# Side-chain changes in a nanobody against the C2 domain of synaptotagmin-like protein 5

The site considered here, on the C2 domain of rat synaptotagmin-like protein 5, posed a problem of mixed chemistry. A small leucine and proline patch lay among threonines and charges of both signs, so a binder had to cover nonpolar surface while supplying partners for the polar groups that it shielded from water. All structures and binding outcomes below were predicted by a model, and none was measured experimentally.

Target sequence: VTGEILLHISYCYKTGGLYIFVKNCRNLAIGDEKKQRTDAYVKSYLLPDKTRNNKRKTKIRTGTNPEFNETLKYTISHTQLETRTLQLSVWHYDRFGRNSFLGEVEIAFDSWNFENPCDEWF

Starting nanobody (VHH) sequence: QVKLEESGGGLVQAGRSLRLSCAASEHLSNSNWVGWFRQAPGKERESVAVIDIKLNEASYADSVKGRFTISRDNAKKTLYLQMNSLKPEDTAVYYCAASPRGRRPIISWGQGTQVTVSS

Backbone model:
């Protein structure tokens, strides 16, 4: 697994909104060895729920340093969020549907500080 | 790191039942959640049934609600999945998983047990 992902994670206590701002990735592996390119997207699950209704995805962006600037949103109470793990995975899109895994980040919220959110590389 | 070992899989006819077991190396209460996931060939691993330990609440994928029941025996450090009214689309490798509090890896997985449901 190579590369990093820049995220901004915030939570609104009044609405129960968990916001994952996926800014960009850097130093991703090559997804298409023949063309020496990567067509990346980021997929999100808020584990342990790994069903289709809990899946979020960014648009596809070309390059090994893609810029997404997309917010992925979940609605969840703070009490439930404290037991959850955010799973973000980065994939290379193949038009024939056989996508390649490029990397993964897992963030446990059981001790996460939501008071001063900031841009963080992972 | 917590070790998880599944058992109870096999070949079964549609409409029948199976019970899966997952033996853990430590108390299940040391985790934020414990649960069962499954992965069919060519598909992404999906959650099936999960117990939130803090809330002591079970949740299920829509496709298994009413047919599957998750339970645990804390004294035996064992998680169970009762699978009734099995369908061919339930065919998959079933994995036990736990998220031990404050430890790495954040999620521990078993090696999986194959369940094959024939029509």
């Amino acid at each position: 697994v190579t590369g990093e992902i820049l995220l901004h994670i915030s939570y609104c206590y009044k609405t129960g909104g968990l916001y994952i701002f996926v800014k960009n990735c850097r130093n991703l592996a090559i997804g298409d060895e023949k063309k020496q390119r990567t067509d990346a997207y980021v997929k999100s699950y808020l584990l342990p729920d790994k069903t289709r209704n809990n899946k979020r995805k960014t648009k596809i962006r070309t390059g090994t340093n893609p810029e997404f600037n997309e917010t992925l949103k979940y609605t969840i109470s703070h009490t439930q969020l404290e037991t959850r793990t955010l799973q973000l995975s980065v994939w290379h899109y193949d038009r024939f549907g056989r996508n390649s895994f490029l990397g993964e980040v897992e963030i446990a919220f059981d001790s996460w500080n939501f008071e001063n959110p900031c841009d963080e590389w992972f | 790191q917590v070790k998880l070992e599944e058992s109870g899989g096999g070949l079964v006819q549609a409409g029948r039942s199976l019970r899966l077991s997952c033996a853990a190396s430590e108390h299940l209460s040391n985790s934020n959640w414990v649960g069962w996931f499954r992965q069919a060939p060519g598909k992404e691993r999906e959650s099936v049934a999960v117990i939130d330990i803090k809330l002591n609440e079970a949740s299920y994928a829509d496709s298994v609600k009413g047919r599957f029941t998750i339970s645990r025996d804390n004294a035996k450090k064992t998680l169970y999945l009762q699978m009734n009214s099995l369908k061919p689309e339930d065919t998959a490798v079933y994995y036990c998983a736990a998220s031990p509090r404050g430890r790495r890896p954040i999620i521990s997985w078993g090696q999986g047990t194959q369940v094959t449901v024939s029509s």

Residues were numbered sequentially along each chain, without an antibody numbering scheme. In each round, a script made one change to the reference, meaning the best design up to that point.

## CDR1 and CDR2 against target T83 and P48

Round 1 made the change N32→E in CDR1, where the asparagine lay against target T83 and hydrogen-bonded to target D110. Predicted affinity decreased sharply, and the starting design remained the reference. The model could not place the variant reliably, so its contacts were unknown. Glutamate is longer than asparagine and cannot donate a side-chain hydrogen bond, which probably spoiled the fit, and its charge may also have repelled D110.

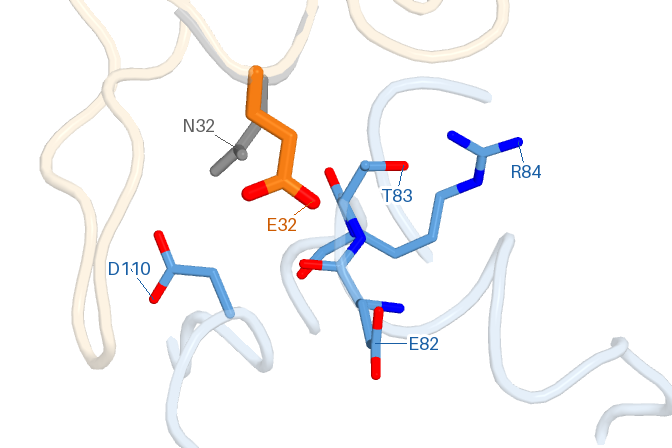
Binder N32→E laid onto the earlier pose, with the old side chain in gray, the new one in orange and target E82, T83, R84 and D110 in blue. Dashes in these pictures mark polar contacts in a single prediction; the text goes by what most predictions agree on, which may be fewer bonds.

In round 2, D52→S replaced a CDR2 aspartate that formed a salt bridge with target R84 and both touched and hydrogen-bonded to target T83. The result was a large decrease in predicted affinity. No dependable binding orientation emerged. Serine can form hydrogen bonds, but it is shorter and neutral, so the loss of the charge pair with R84 was a likely cause.

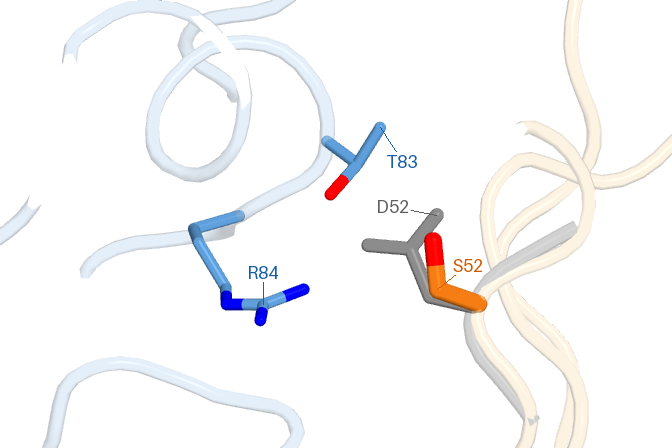
Binder D52→S superimposed on the earlier pose, with target T83 and R84.

Round 3 tested N32→Y, again replacing the amide that met target T83 and D110. Predicted affinity decreased steeply. The geometry of the complex was uncertain, but a bulky ring would plausibly have carried its hydroxyl well beyond the spot where asparagine bonded to D110.

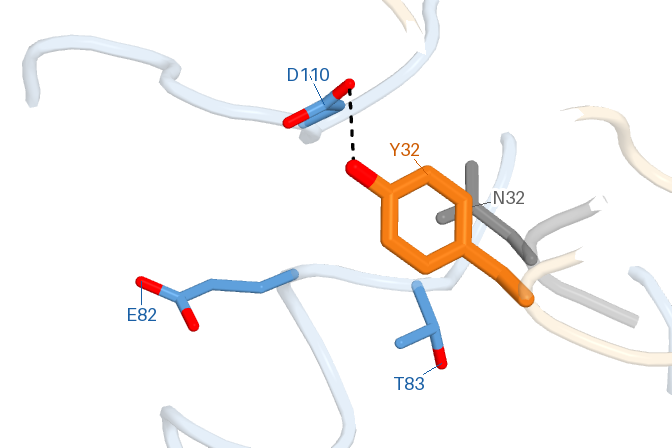
Binder N32→Y beside target E82, T83 and D110.

The change in round 4 was V50→L, at a CDR2 valine that rested on target P48. It greatly decreased predicted affinity and left the nanobody without a well-defined placement. Both side chains are nonpolar, which pointed to shape as the cause. The space next to the proline may have admitted a compact, β-branched valine but not the longer leucine.

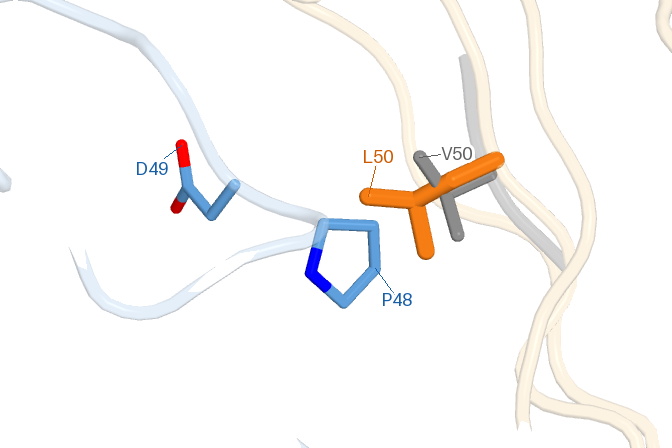
Binder V50→L near target P48 and D49.

Round 5 introduced N32→Q, lengthening by one methylene the side chain that contacted target T83 and D110. Here too the decrease in predicted affinity was large, and no trustworthy contacts could be assigned. Because glutamine retained the neutral amide, the result suggested that the exact reach of that group mattered.

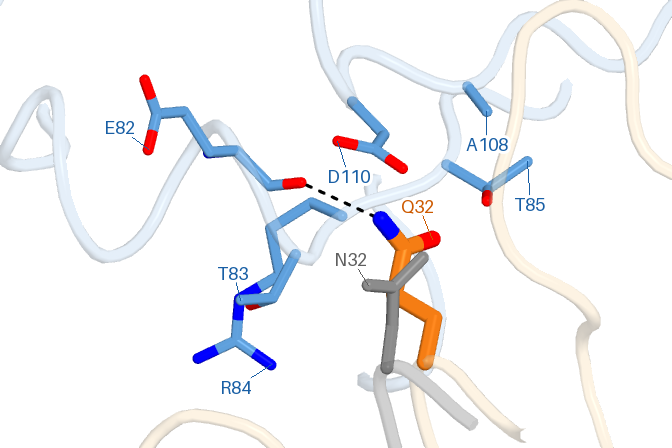
Binder N32→Q with target E82, T83, R84, T85, A108 and D110.

## Contacts along the target strands and helix

In round 6, I106→H altered a CDR3 isoleucine that lay across the target strand residues T85, E106 and A108. Predicted affinity decreased markedly, so the starting design was still the reference. Of those partners, histidine kept only A108, and elsewhere binder E44 lost its salt bridge with target K50. The flat, polar ring probably fitted the strand surface less well than a branched hydrocarbon and may have shifted the nanobody as a whole.

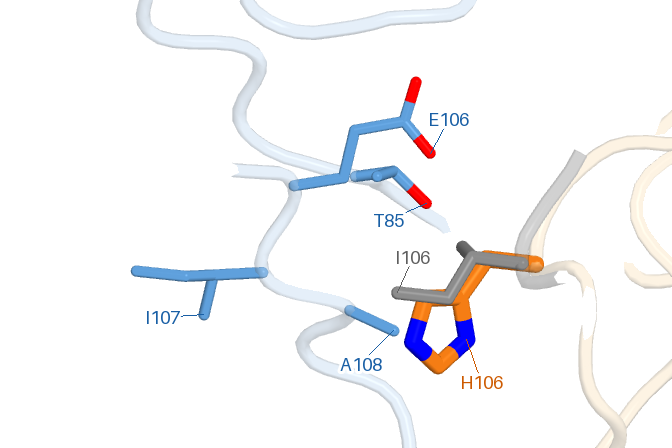
Binder I106→H with target T85, E106, I107 and A108.

Round 7 made the change L55→F in CDR2, where leucine touched Q80 of the target helix. Predicted affinity increased, and the variant became the reference. Phenylalanine contacted target T79 as well as Q80. Elsewhere, binder W33 reached target L47, binder S99 hydrogen-bonded to target T85, and binder I107 took over from I106 in lying against T85. The broader ring likely covered the helix better, although these accompanying shifts may have contributed.

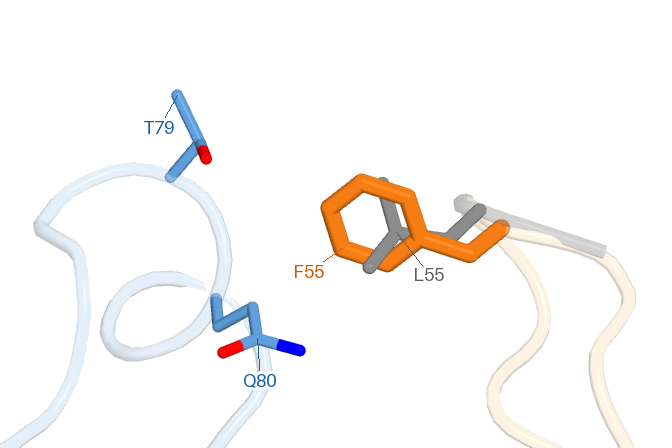
Binder L55→F beside target T79 and Q80.

Round 8 applied D52→Y to the new reference, replacing the partner of target T83 and R84. A steep decrease in predicted affinity followed, with no credible arrangement of the complex. Tyrosine and serine differ greatly in size but both lack a negative charge, which supported the inference that this position needed its carboxylate.

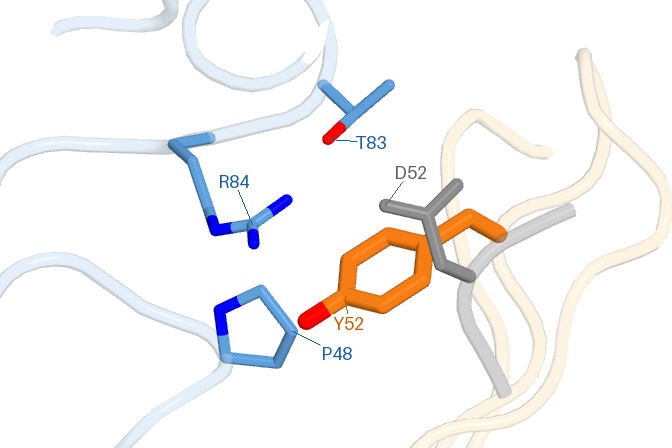
Binder D52→Y with target P48, T83 and R84.

In round 9, N32→L replaced the asparagine, which in this reference lay against target T83 and D110 and hydrogen-bonded to the latter. Predicted affinity decreased by a wide margin, and the model gave no reliable placement. Leucine is close to asparagine in size but has no polar group. Taken with the earlier variants, this implied a need for both the amide and its short reach.

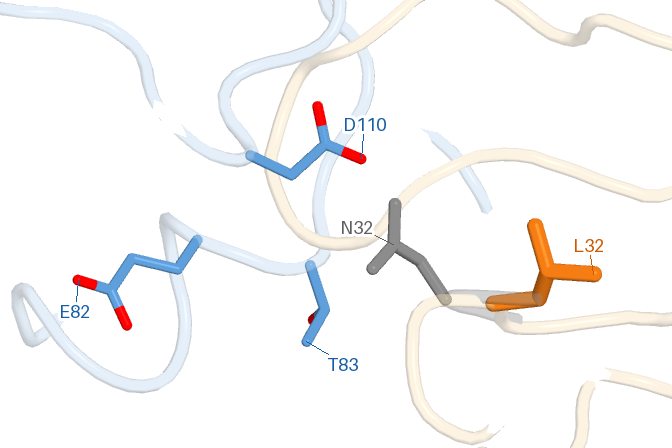
Binder N32→L laid onto the earlier pose, with target E82, T83 and D110.

Round 10 tested F55→K, exchanging the ring that covered target T79 and Q80 for a flexible, charged chain. This strongly decreased predicted affinity. The new contacts could not be established, but lysine offers no broad nonpolar face and is costly to remove from water, either of which could have accounted for the result.

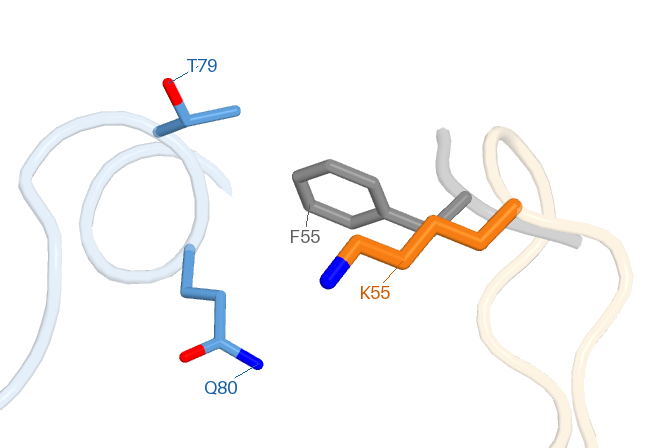
Binder F55→K near target T79 and Q80.

With F55→G, round 11 removed altogether the side chain that met target T79 and Q80. Predicted affinity again decreased greatly, and F55 was retained. Glycine made no consistent contact with the target. Binder I106 regained target T85, but binder W33 lost target L47, and target T83 lost both its hydrogen bond with binder D52 and its contact with binder K54. A large nonpolar residue here thus appeared to help seat the rest of CDR2 on the helix.

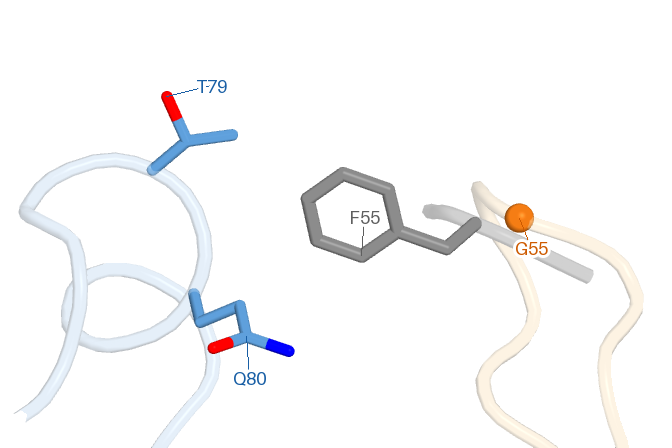
Binder F55→G near target T79 and Q80.

## CDR3 and CDR1 around target L47, T85 and D110

Round 12 introduced I107→N in CDR3, where the isoleucine by then rested against target T85 and E106. There was a large decrease in predicted affinity. Asparagine still touched T85 and now hydrogen-bonded to it, but no longer reached E106. Binder W33 gained a hydrogen bond to the backbone of target T83, while binder D52 lost its own to that residue. The added polar contacts apparently did not make up for the lost packing and the disturbance at D52.

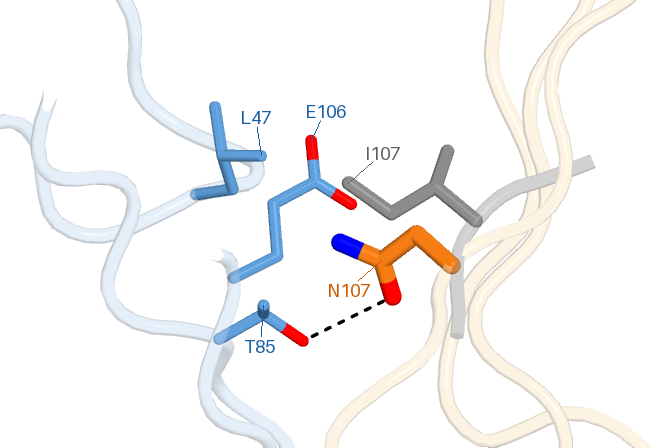
Binder I107→N with target L47, T85 and E106.

In round 13, W33→I replaced the CDR1 tryptophan that covered target L47 and P48. Predicted affinity decreased sharply, and the binding orientation became uncertain. Isoleucine is hydrophobic but much smaller than tryptophan, and it probably could not span this nonpolar patch.

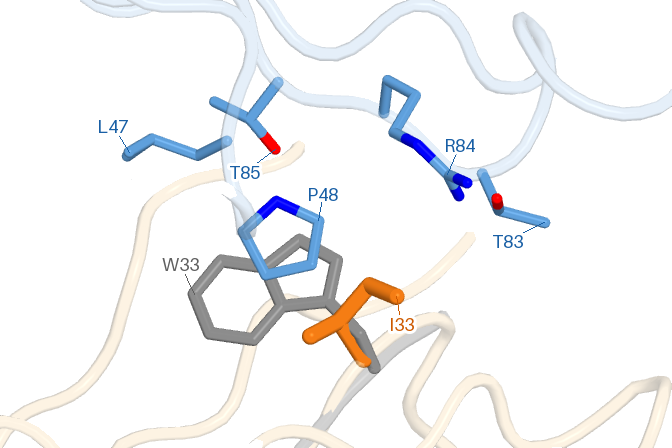
Binder W33→I superimposed on the earlier pose, with target L47, P48, T83, R84 and T85.

Round 14 made the change W33→L at the same contact with target L47 and P48. It too brought a large decrease in predicted affinity, with no dependable model of the complex. The similar fate of two differently branched side chains suggested that the position relied on the broad indole ring, and possibly on its NH group.

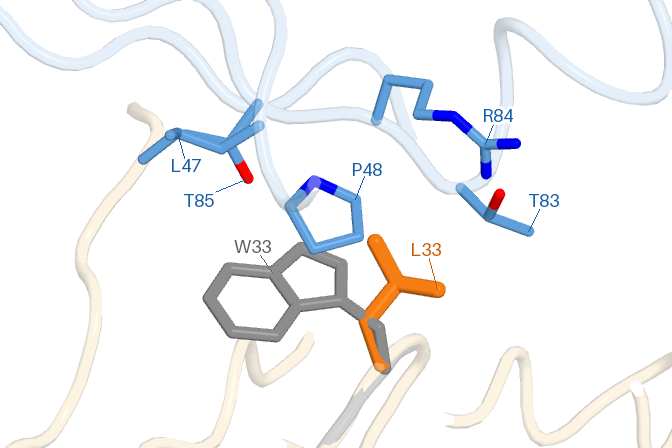
Binder W33→L laid onto the earlier pose, with target L47, P48, T83, R84 and T85.

Round 15 tested G102→D at a CDR3 glycine that only grazed target D110. Predicted affinity increased, and the change was carried forward. The aspartate itself had no persistent contact with the target. However, the adjacent binder R103 now lay against target A108, formed a salt bridge with target D110 and hydrogen-bonded to its backbone, while binder S99 lost its hydrogen bond to target T85. The benefit was probably indirect, with the replacement of a flexible glycine favoring a loop shape that presented the arginine to the target.

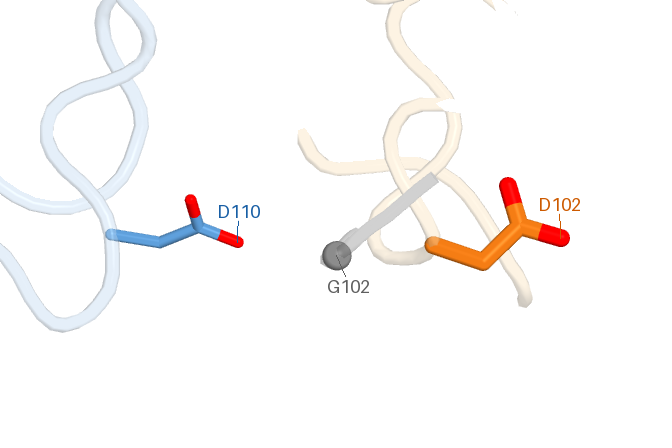
Binder G102→D with target D110.

## The interface as a whole

The best design carried L55→F and G102→D. Its predicted affinity was far higher than that of the starting nanobody, and its interface was modelled with confidence.

Final sequence: QVKLEESGGGLVQAGRSLRLSCAASEHLSNSNWVGWFRQAPGKERESVAVIDIKFNEASYADSVKGRFTISRDNAKKTLYLQMNSLKPEDTAVYYCAASPRDRRPIISWGQGTQVTVSS

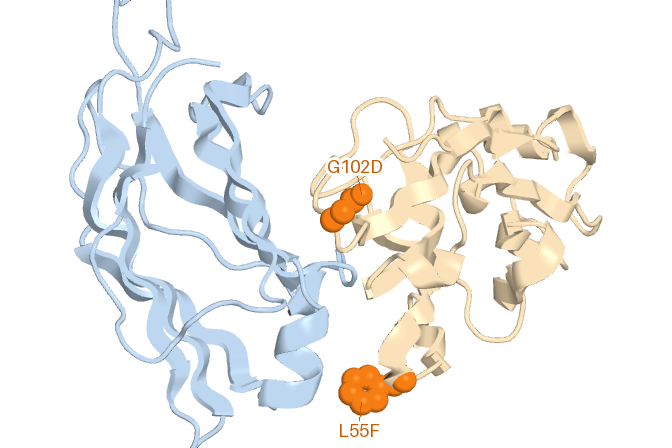
The whole final complex, with the target in pale blue, the binder in pale orange and the changed binder side chains F55 and D102 as orange spheres.

The predictions favored short, closely matched polar side chains around target T83, namely asparagine at binder position 32 for target D110 and aspartate at 52 for target R84. Nonpolar positions appeared equally selective. The preferred residues were tryptophan at 33 over target L47 and P48, a compact valine at 50 beside P48, and phenylalanine at 55 across target T79 and Q80. In CDR3, the predictions favored isoleucines at 106 and 107 against the target strands, and aspartate over glycine at 102, with binder R103 engaging target D110.

Other contacts persisted but were never tested by a change. Binder K54 paired with target E82. In the framework, binder E44 formed salt bridges with target K43 and K50 and hydrogen-bonded to target Y45, binder F37 lay against target P48 and K50, and binder S47 bonded to the K50 backbone.

The predictions argued against lengthening or removing the amide at binder position 32, neutralizing 52, shrinking 33, enlarging 50, placing lysine or glycine at 55, and making 106 or 107 polar, even where a new hydrogen bond resulted.